# Mutating a nanobody against the sulfurtransferase TusD

The starting design is a nanobody that lies along the helix spanning one edge of its site on TusD, a sulfurtransferase from insect endosymbionts, and uses both framework and CDR residues to do so. All structures and outcomes here are computed predictions, and none has been measured.

Target sequence: MILNYCMMVNSPAYGKQQTKTALQFAKTLLKCNHHINTIFFYQDGVTNANCLHTSASDEINIVLAWCQLAQKFKIKLNICVSASIRRGIINTEQTKLFNIKNTSSGNIQPDFNLVGLGSFAQELFICNRFIQF

Starting nanobody: QVQLVESGGGLVQPGGSLRLSCAASRSIDSNFMVGWYRQAPGKERESVASHFEGEPDYYADSVKGRFTISRDNAKNTVYLQMNSLKPEDTAVYYCTTTDLKGGDRSWGQGTQVTVSS

In silico complex, binder last:
């Protein structure tokens, strides 16, 4: 039986083990031929969309790892708009709206979509399984 | 698991109002996202409104400005205030909860709302 999963990631890209666990879980699900419809990044998890992160030479680049997975398996990578604003994760339009000096563009990795909580509510209703990290 | 019972549906004329209630069988805390979905005959189920503490409420474009979701944690009850009702709002309305910490999801049996002139 093939199941459709929705994932929520609350843990930051770096500094906590939960995000690495989430990435491994996602890889394992896809290896077992299950589907992930959406990965929703909430709270500190929105930092997974920050394109300005640079990994150490002996670490995986978590942001790029999510993008590679999503591109290969057609997974929606969504970040919460309110959580993102509070944490300085913004798009170009928001830099203008908030009059952010010292940048003409935002820092969101292009693969990620800025959405409201309502988008996640709909995904939760239509998926078979929900899990959060 | 949380058991949910909806009430407050019925027949109403266009332009009228209804208030739906959803009683939860046990305490639902701030980790629960609560919402209302509807399904009209022959249509797919659609999200109408959702509420999560500390975040702006969500409304579908078709109901924005007319419907209001609210939650009374002391009474373990979720409400949907529906104003300026239209025939297009005719559907079975379902209350839902999702425990965003534990992953448990619940939904009720639904309550019929019919808007007819």
């Amino acid at each position: 039986m093939i199941l459709n999963y929705c994932m929520m990631v609350n843990s930051p890209a770096y500094g906590k083990q939960q995000t690495k666990t989430a990435l491994q879980f996602a890889k394992t699900l896809l290896k077992c031929n299950h589907h992930i419809n959406t990965i929703f990044f909430y709270q500190d998890g929105v930092t997974n969309a920050n394109c300005l992160h640079t990994s150490a030479s002996d670490e995986i680049n978590i942001v790029l790892a999510w993008c590679q997975l999503a591109q290969k398996f057609k997974i929606k990578l969504n970040i919460c708009v309110s959580a993102s604003i509070r944490r300085g994760i913004i798009n170009t339009e928001q830099t203008k709206l908030f009059n952010i000096k010292n940048t003409s563009s935002g820092n969101i990795q292009p693969d990620f979509n800025l959405v409201g909580l309502g988008s996640f509510a709909q995904e939760l209703f239509i998926c078979n399984r929900f899990i959060q990290f | 698991q949380v058991q949910l019972v909806e009430s407050g549906g019925g027949l109403v004329q266009p332009g009228g109002s209804l208030r739906l209630s959803c009683a939860a069988s046990r305490s639902i805390d701030s980790n629960f996202m609560v919402g209302w979905y509807r399904q009209a005959p022959g249509k797919e189920r659609e999200s109408v409104a959702s509420h999560f503490e500390g975040e702006p409420d969500y409304y579908a474009d078709s109901v924005k400005g007319r419907f209001t979701i609210s939650r009374d944690n002391a009474k373990n009850t979720v409400y949907l205030q529906m104003n300026s009702l239209k025939p297009e709002d005719t559907a079975v309305y379902y209350c839902t909860t999702t425990d965003l910490k534990g992953g448990d999801r619940s939904w009720g049996q639904g309550t019929q709302v019919t808007v007819s002139s």

Numbering runs sequentially along each chain, without an antibody scheme. The nanobody's Y37, R45, T96 and W107 gather around target F125, while its M33 and T98 cover target L117, A121 and L124 between them. In CDR2, F52 and E55 meet target Y42. In CDR3, L100 reaches target strand residues M8 and F130, and R105 hydrogen-bonds to the target backbone at the end of the helix.

Each variant is compared with the reference, meaning the best design so far.

## F52W

This variant is inferior by the score. In the reference, CDR2 residue F52 rests against target Y42 and L117, but with tryptophan no reliable pose emerges. The larger indole may not fit that space.

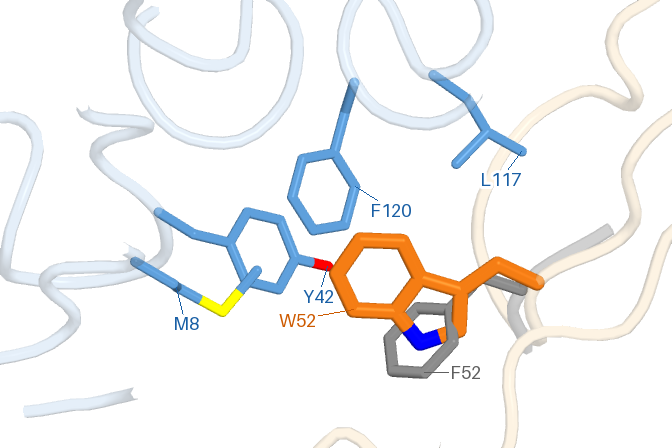
F52W near target M8, Y42, L117 and F120, with the old side chain in gray, the new one in orange and target residues in blue. Only one of the repeated predictions is pictured each time, with dashes for its possible hydrogen bonds; the text goes by what most predictions agree on, which may be fewer bonds.

## L100I

By the score, L100I is far inferior. Leucine contacts target M8 and F130, whereas the isoleucine variant cannot be placed with confidence. Both residues are hydrophobic and equal in size, so branching next to the backbone is a plausible culprit.

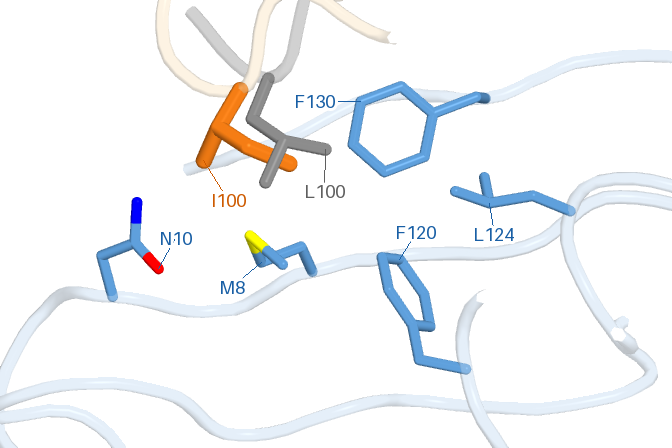
L100I with target M8, N10, F120, L124 and F130.

## E55T

Threonine here scores as far inferior. E55 hydrogen-bonds to target Y42 and S82, touches L117 and forms a salt bridge with R86. The variant has no dependable pose, probably because a short, neutral side chain cannot sustain that network.

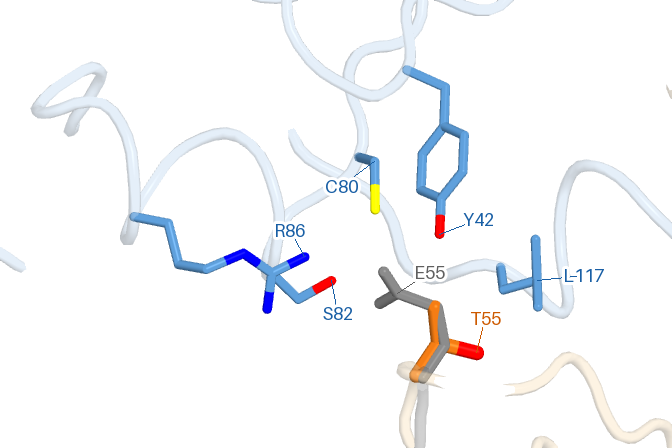
E55T overlaid on the reference pose, with target Y42, C80, S82, R86 and L117.

## K101H and R105E

The pair is far inferior by the score, and its placement is uncertain. K101 only grazes target Q132, while R105 hydrogen-bonds to the backbone of target L124, C127 and N128. Glutamate cannot donate those bonds and should be unwelcome near a helix's exposed carbonyls, although the two CDR3 mutations are not tested separately.

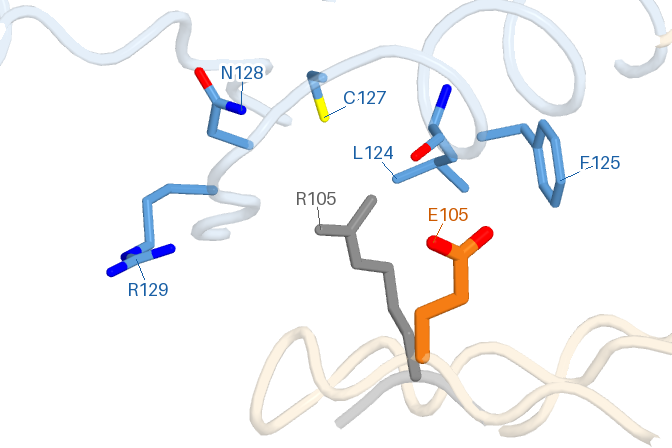
R105E overlaid on the reference pose, with target L124, F125, C127, N128 and R129.

## E55H

The score puts this variant far below the reference. No convincing pose replaces the one in which glutamate links target Y42, S82 and R86. Histidine can hydrogen-bond, but it lacks the negative charge that presumably suits R86.

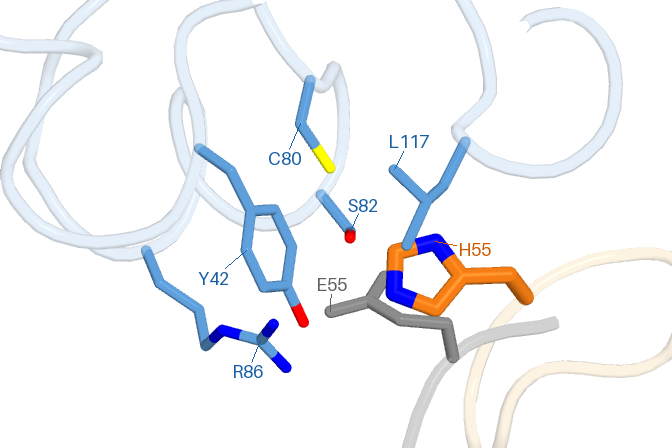
E55H with target Y42, C80, S82, R86 and L117.

## M33L, F52Y, T98F and R105K

Together these are far superior by the score, and all four enter the reference. In CDR1, L33 keeps target L117 and A121 and trades L124 for F120. Y52 retains the contacts with target Y42 and L117. Where T98 touches only target L124, F98 also reaches F130. K105 still bonds to the target backbone, with F125 replacing N128 as a partner.

Elsewhere, nanobody S50 and Y58 pick up target L117 as E55 loses it, and L100 gains target F120. Fuller coverage of the hydrophobic surface could explain the gain, but no single mutation can take the credit.

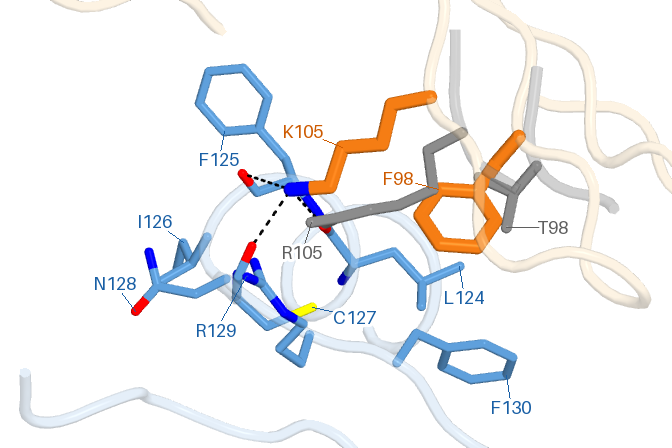
R105K and T98F with target L124, F125, I126, C127, N128, R129 and F130.

## Y52F and L100I

This combination is inferior to the new reference by the score. F52 touches the same target residues as tyrosine. I100 keeps its backbone hydrogen bond to target Q132, but exchanges leucine's contacts with F120, L124 and F130 for M8. Nanobody L33 also loses target L117 and F120. Poorer packing would agree with the earlier L100I result, though the missing hydroxyl may matter too.

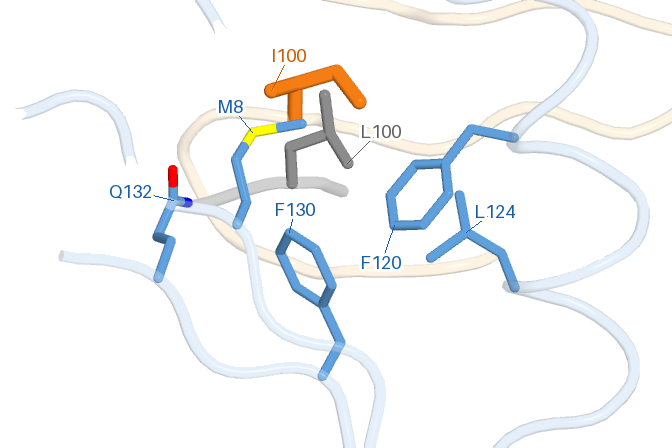
L100I with target M8, F120, L124, F130 and Q132.

## L33H and K105W

The result is far inferior by the score, with no trustworthy pose. Histidine puts a polar ring where L33 meets target L117, F120 and A121. Tryptophan removes the charged amine that bonds to the backbone of target L124, F125 and C127. Either change could be responsible.

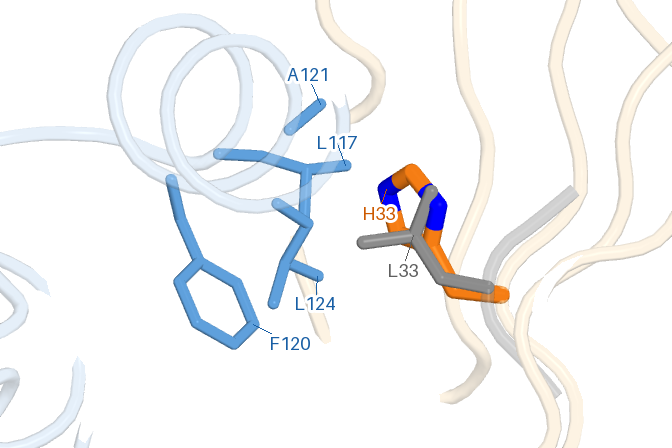
L33H overlaid on the reference pose, with target L117, F120, A121 and L124.

## S50N and G102T

This variant is superior by the score, so both mutations carry forward. In CDR2, S50 touches target L117, whereas N50 lies against G118 and A121. CDR3 position 102 has no stable target contact before or after. Asparagine may suit the accessible backbone at G118, but nanobody L33 and L100 lose target F120, and Y58 loses target L117. The contacts do not clearly explain the gain.

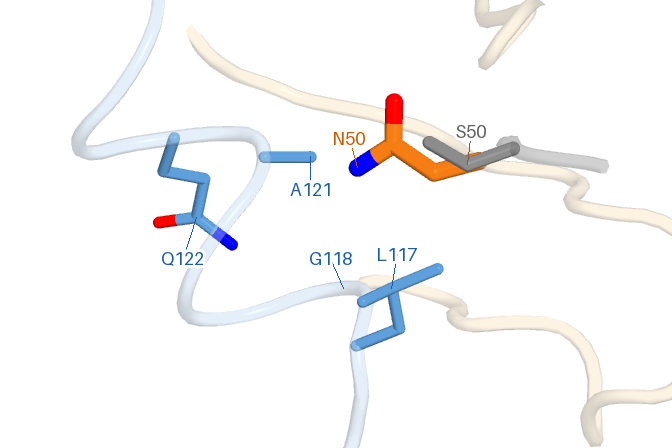
S50N with target L117, G118, A121 and Q122.

## L33R and G103A

By the score, these mutations leave the design far inferior. In the reference, L33 sits against target A121 and CDR3 residue G103 just brushes target F130, while the variant has no reliable placement. Arginine may bury a charge on a nonpolar surface, or alanine may restrict the loop.

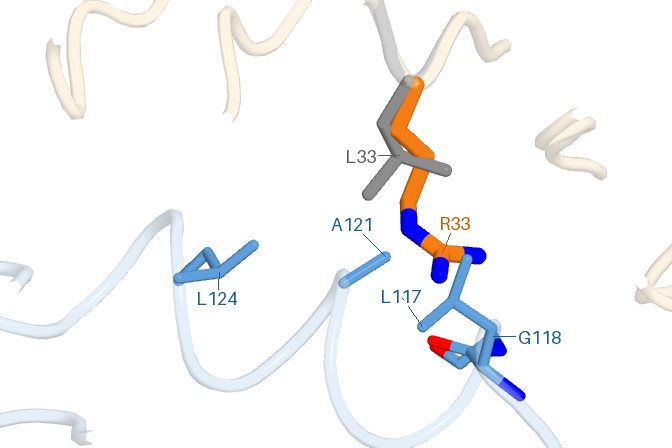
L33R overlaid on the reference pose, with target L117, G118, A121 and L124.

## Y52F and L100R

This pair also scores as far inferior. F52 keeps target Y42 and L117. R100 retains leucine's contacts with target F130 and Q132, adding M8, Y42 and a hydrogen bond to N10. Extra contacts need not help: the cost of stripping water from a charge in this hydrophobic patch may outweigh them, though Y52F could contribute.

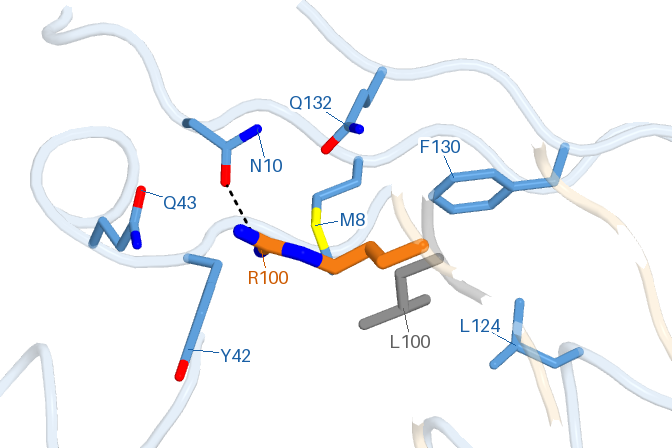
L100R with target M8, N10, Y42, Q43, L124, F130 and Q132.

## L100F

Phenylalanine is far superior by the score and joins the reference. It preserves leucine's contact with target F130 and the backbone hydrogen bond to Q132, and adds M8 and L124. Nanobody N50 loses target A121. Because the mutation comes alone, the gain belongs to it, probably because the ring fills the nonpolar space between the target's helix and strands.

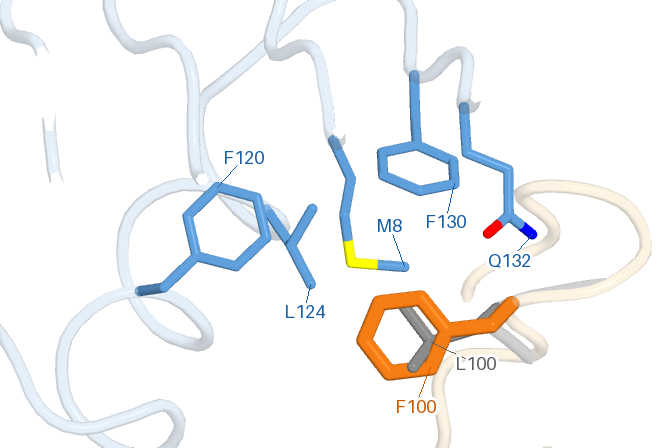
L100F with target M8, F120, L124, F130 and Q132.

## N50D, Y58D, F98Y and F100I

The score rates this set far inferior. D50 touches target L117 but loses asparagine's hydrogen bond to the G118 backbone. Also in CDR2, D58 swaps tyrosine's bond to target Q122 for bonds to the L117 and G118 backbone. Y98 keeps target L124, F125 and F130, while I100 gives up M8 and L124 for F120. Losing the ring at 100 and placing two carboxylates beside target L117 are both plausible costs.

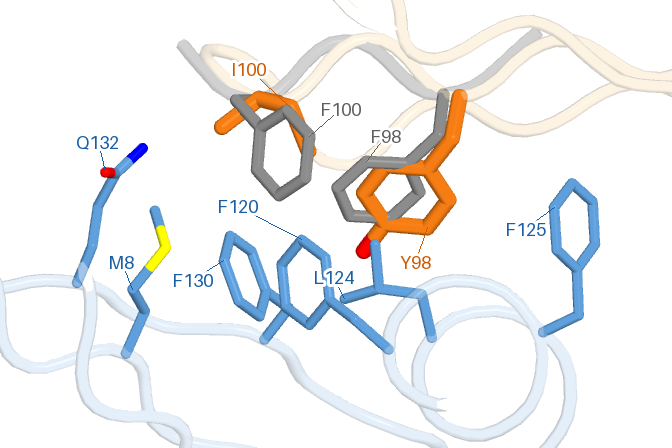
F100I and F98Y with target M8, F120, L124, F125, F130 and Q132.

## N50L, Y52L, E55R and K105R

This variant is far inferior by the score and cannot be positioned reliably. L50 lacks the amide that bonds to target G118, L52 lacks the ring that meets Y42, and R55 would face the like-charged target R86. Arginine at 105 bonds to the target backbone in the starting design, so it seems a less likely cause than the charge reversal.

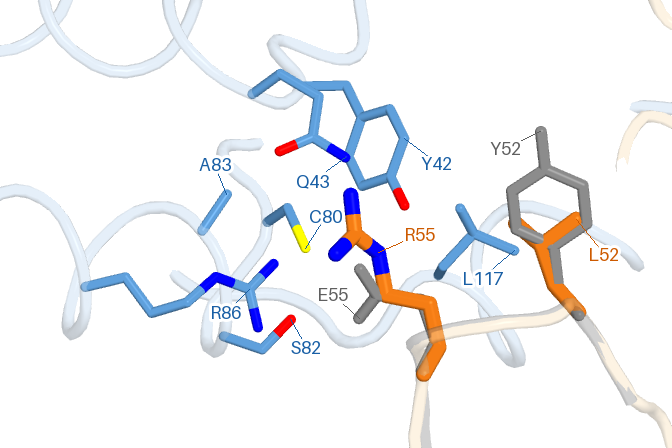
E55R and Y52L overlaid on the reference pose, with target Y42, Q43, C80, S82, A83, R86 and L117.

## E55D and F98W

These two are far inferior by the score, leaving the pose unresolved. Aspartate keeps the charge but may fall short of the network with target Y42, S82 and R86. Tryptophan may crowd the space F98 occupies against target L124, F125 and F130.

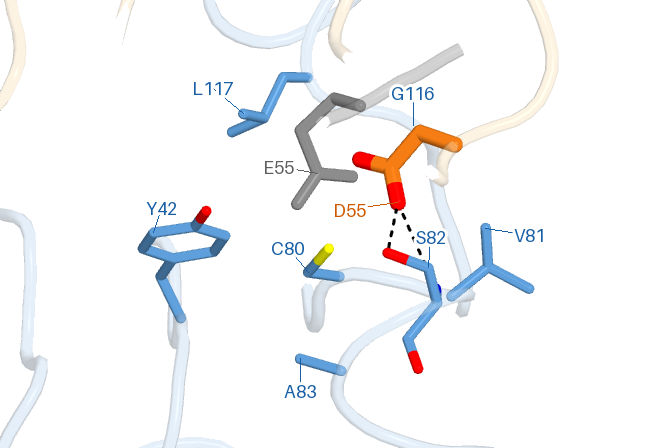
E55D with target Y42, C80, V81, S82, A83, G116 and L117.

## N50S, Y52H, E55D and T97F

Against the reference, this variant scores as far inferior. S50 still touches target G118 but loses the hydrogen bond, and H52 keeps target L117 but not Y42. D55 retains target S82 and L117 while losing Y42 and the R86 salt bridge, which supports the idea that length matters. In CDR3, T97 skims target F125 and F97 makes no lasting contact. Nanobody Y58 loses its bond to target Q122, and new hydrogen bonds from framework Y37 and S47 apparently do not compensate.

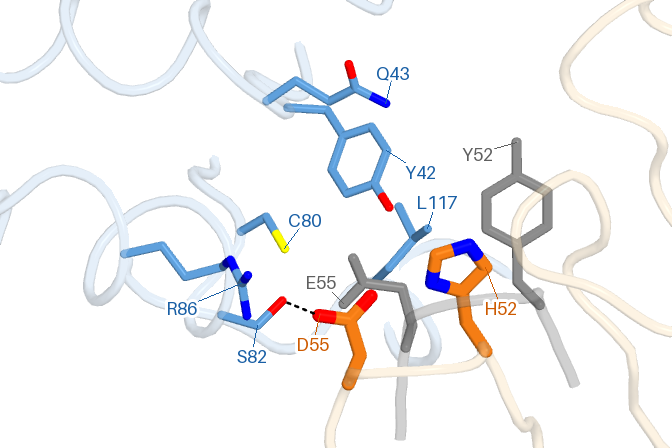
E55D and Y52H with target Y42, Q43, C80, S82, R86 and L117.

## The resulting design

The best design overall is the L100F variant, which also carries M33L, S50N, F52Y, T98F, G102T and R105K. It is far superior to the start by the score, and its interface is predicted with confidence.

Final nanobody: QVQLVESGGGLVQPGGSLRLSCAASRSIDSNFLVGWYRQAPGKERESVANHYEGEPDYYADSVKGRFTISRDNAKNTVYLQMNSLKPEDTAVYYCTTFDFKTGDKSWGQGTQVTVSS

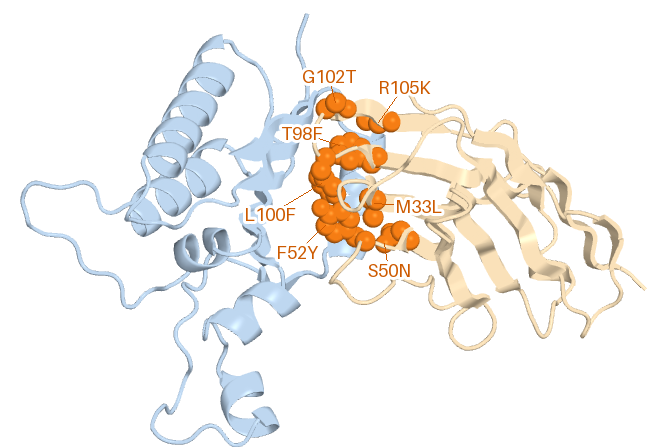
The final complex, with TusD in pale blue, the nanobody in pale orange and side chains that differ from the start as orange spheres.

## What TusD wants from a binder

The predictions favor hydrophobic coverage of target M8, L124, F125 and F130. Phenylalanine at nanobody position 100 has the clearest support. F98 sits alongside it, and Y37, T96 and W107 surround target F125.

They also favor polar anchors on either side. Glutamate at nanobody position 55 has the charge and reach for target Y42, S82 and R86, and every variant replacing it is far inferior. At 105, lysine or arginine supplies hydrogen bonds to the end of the target helix. Between these anchors, the best design has a nonpolar L33, an amide at N50 and an aromatic Y52, although each arrives with other mutations.

The predictions disfavor tryptophan at 52 and isoleucine at 100. With less certainty, since the mutations come in groups, they also argue against polar or charged residues at 33, arginine at 100, acids at 50, 58 or 105, and tryptophan at 98 or 105.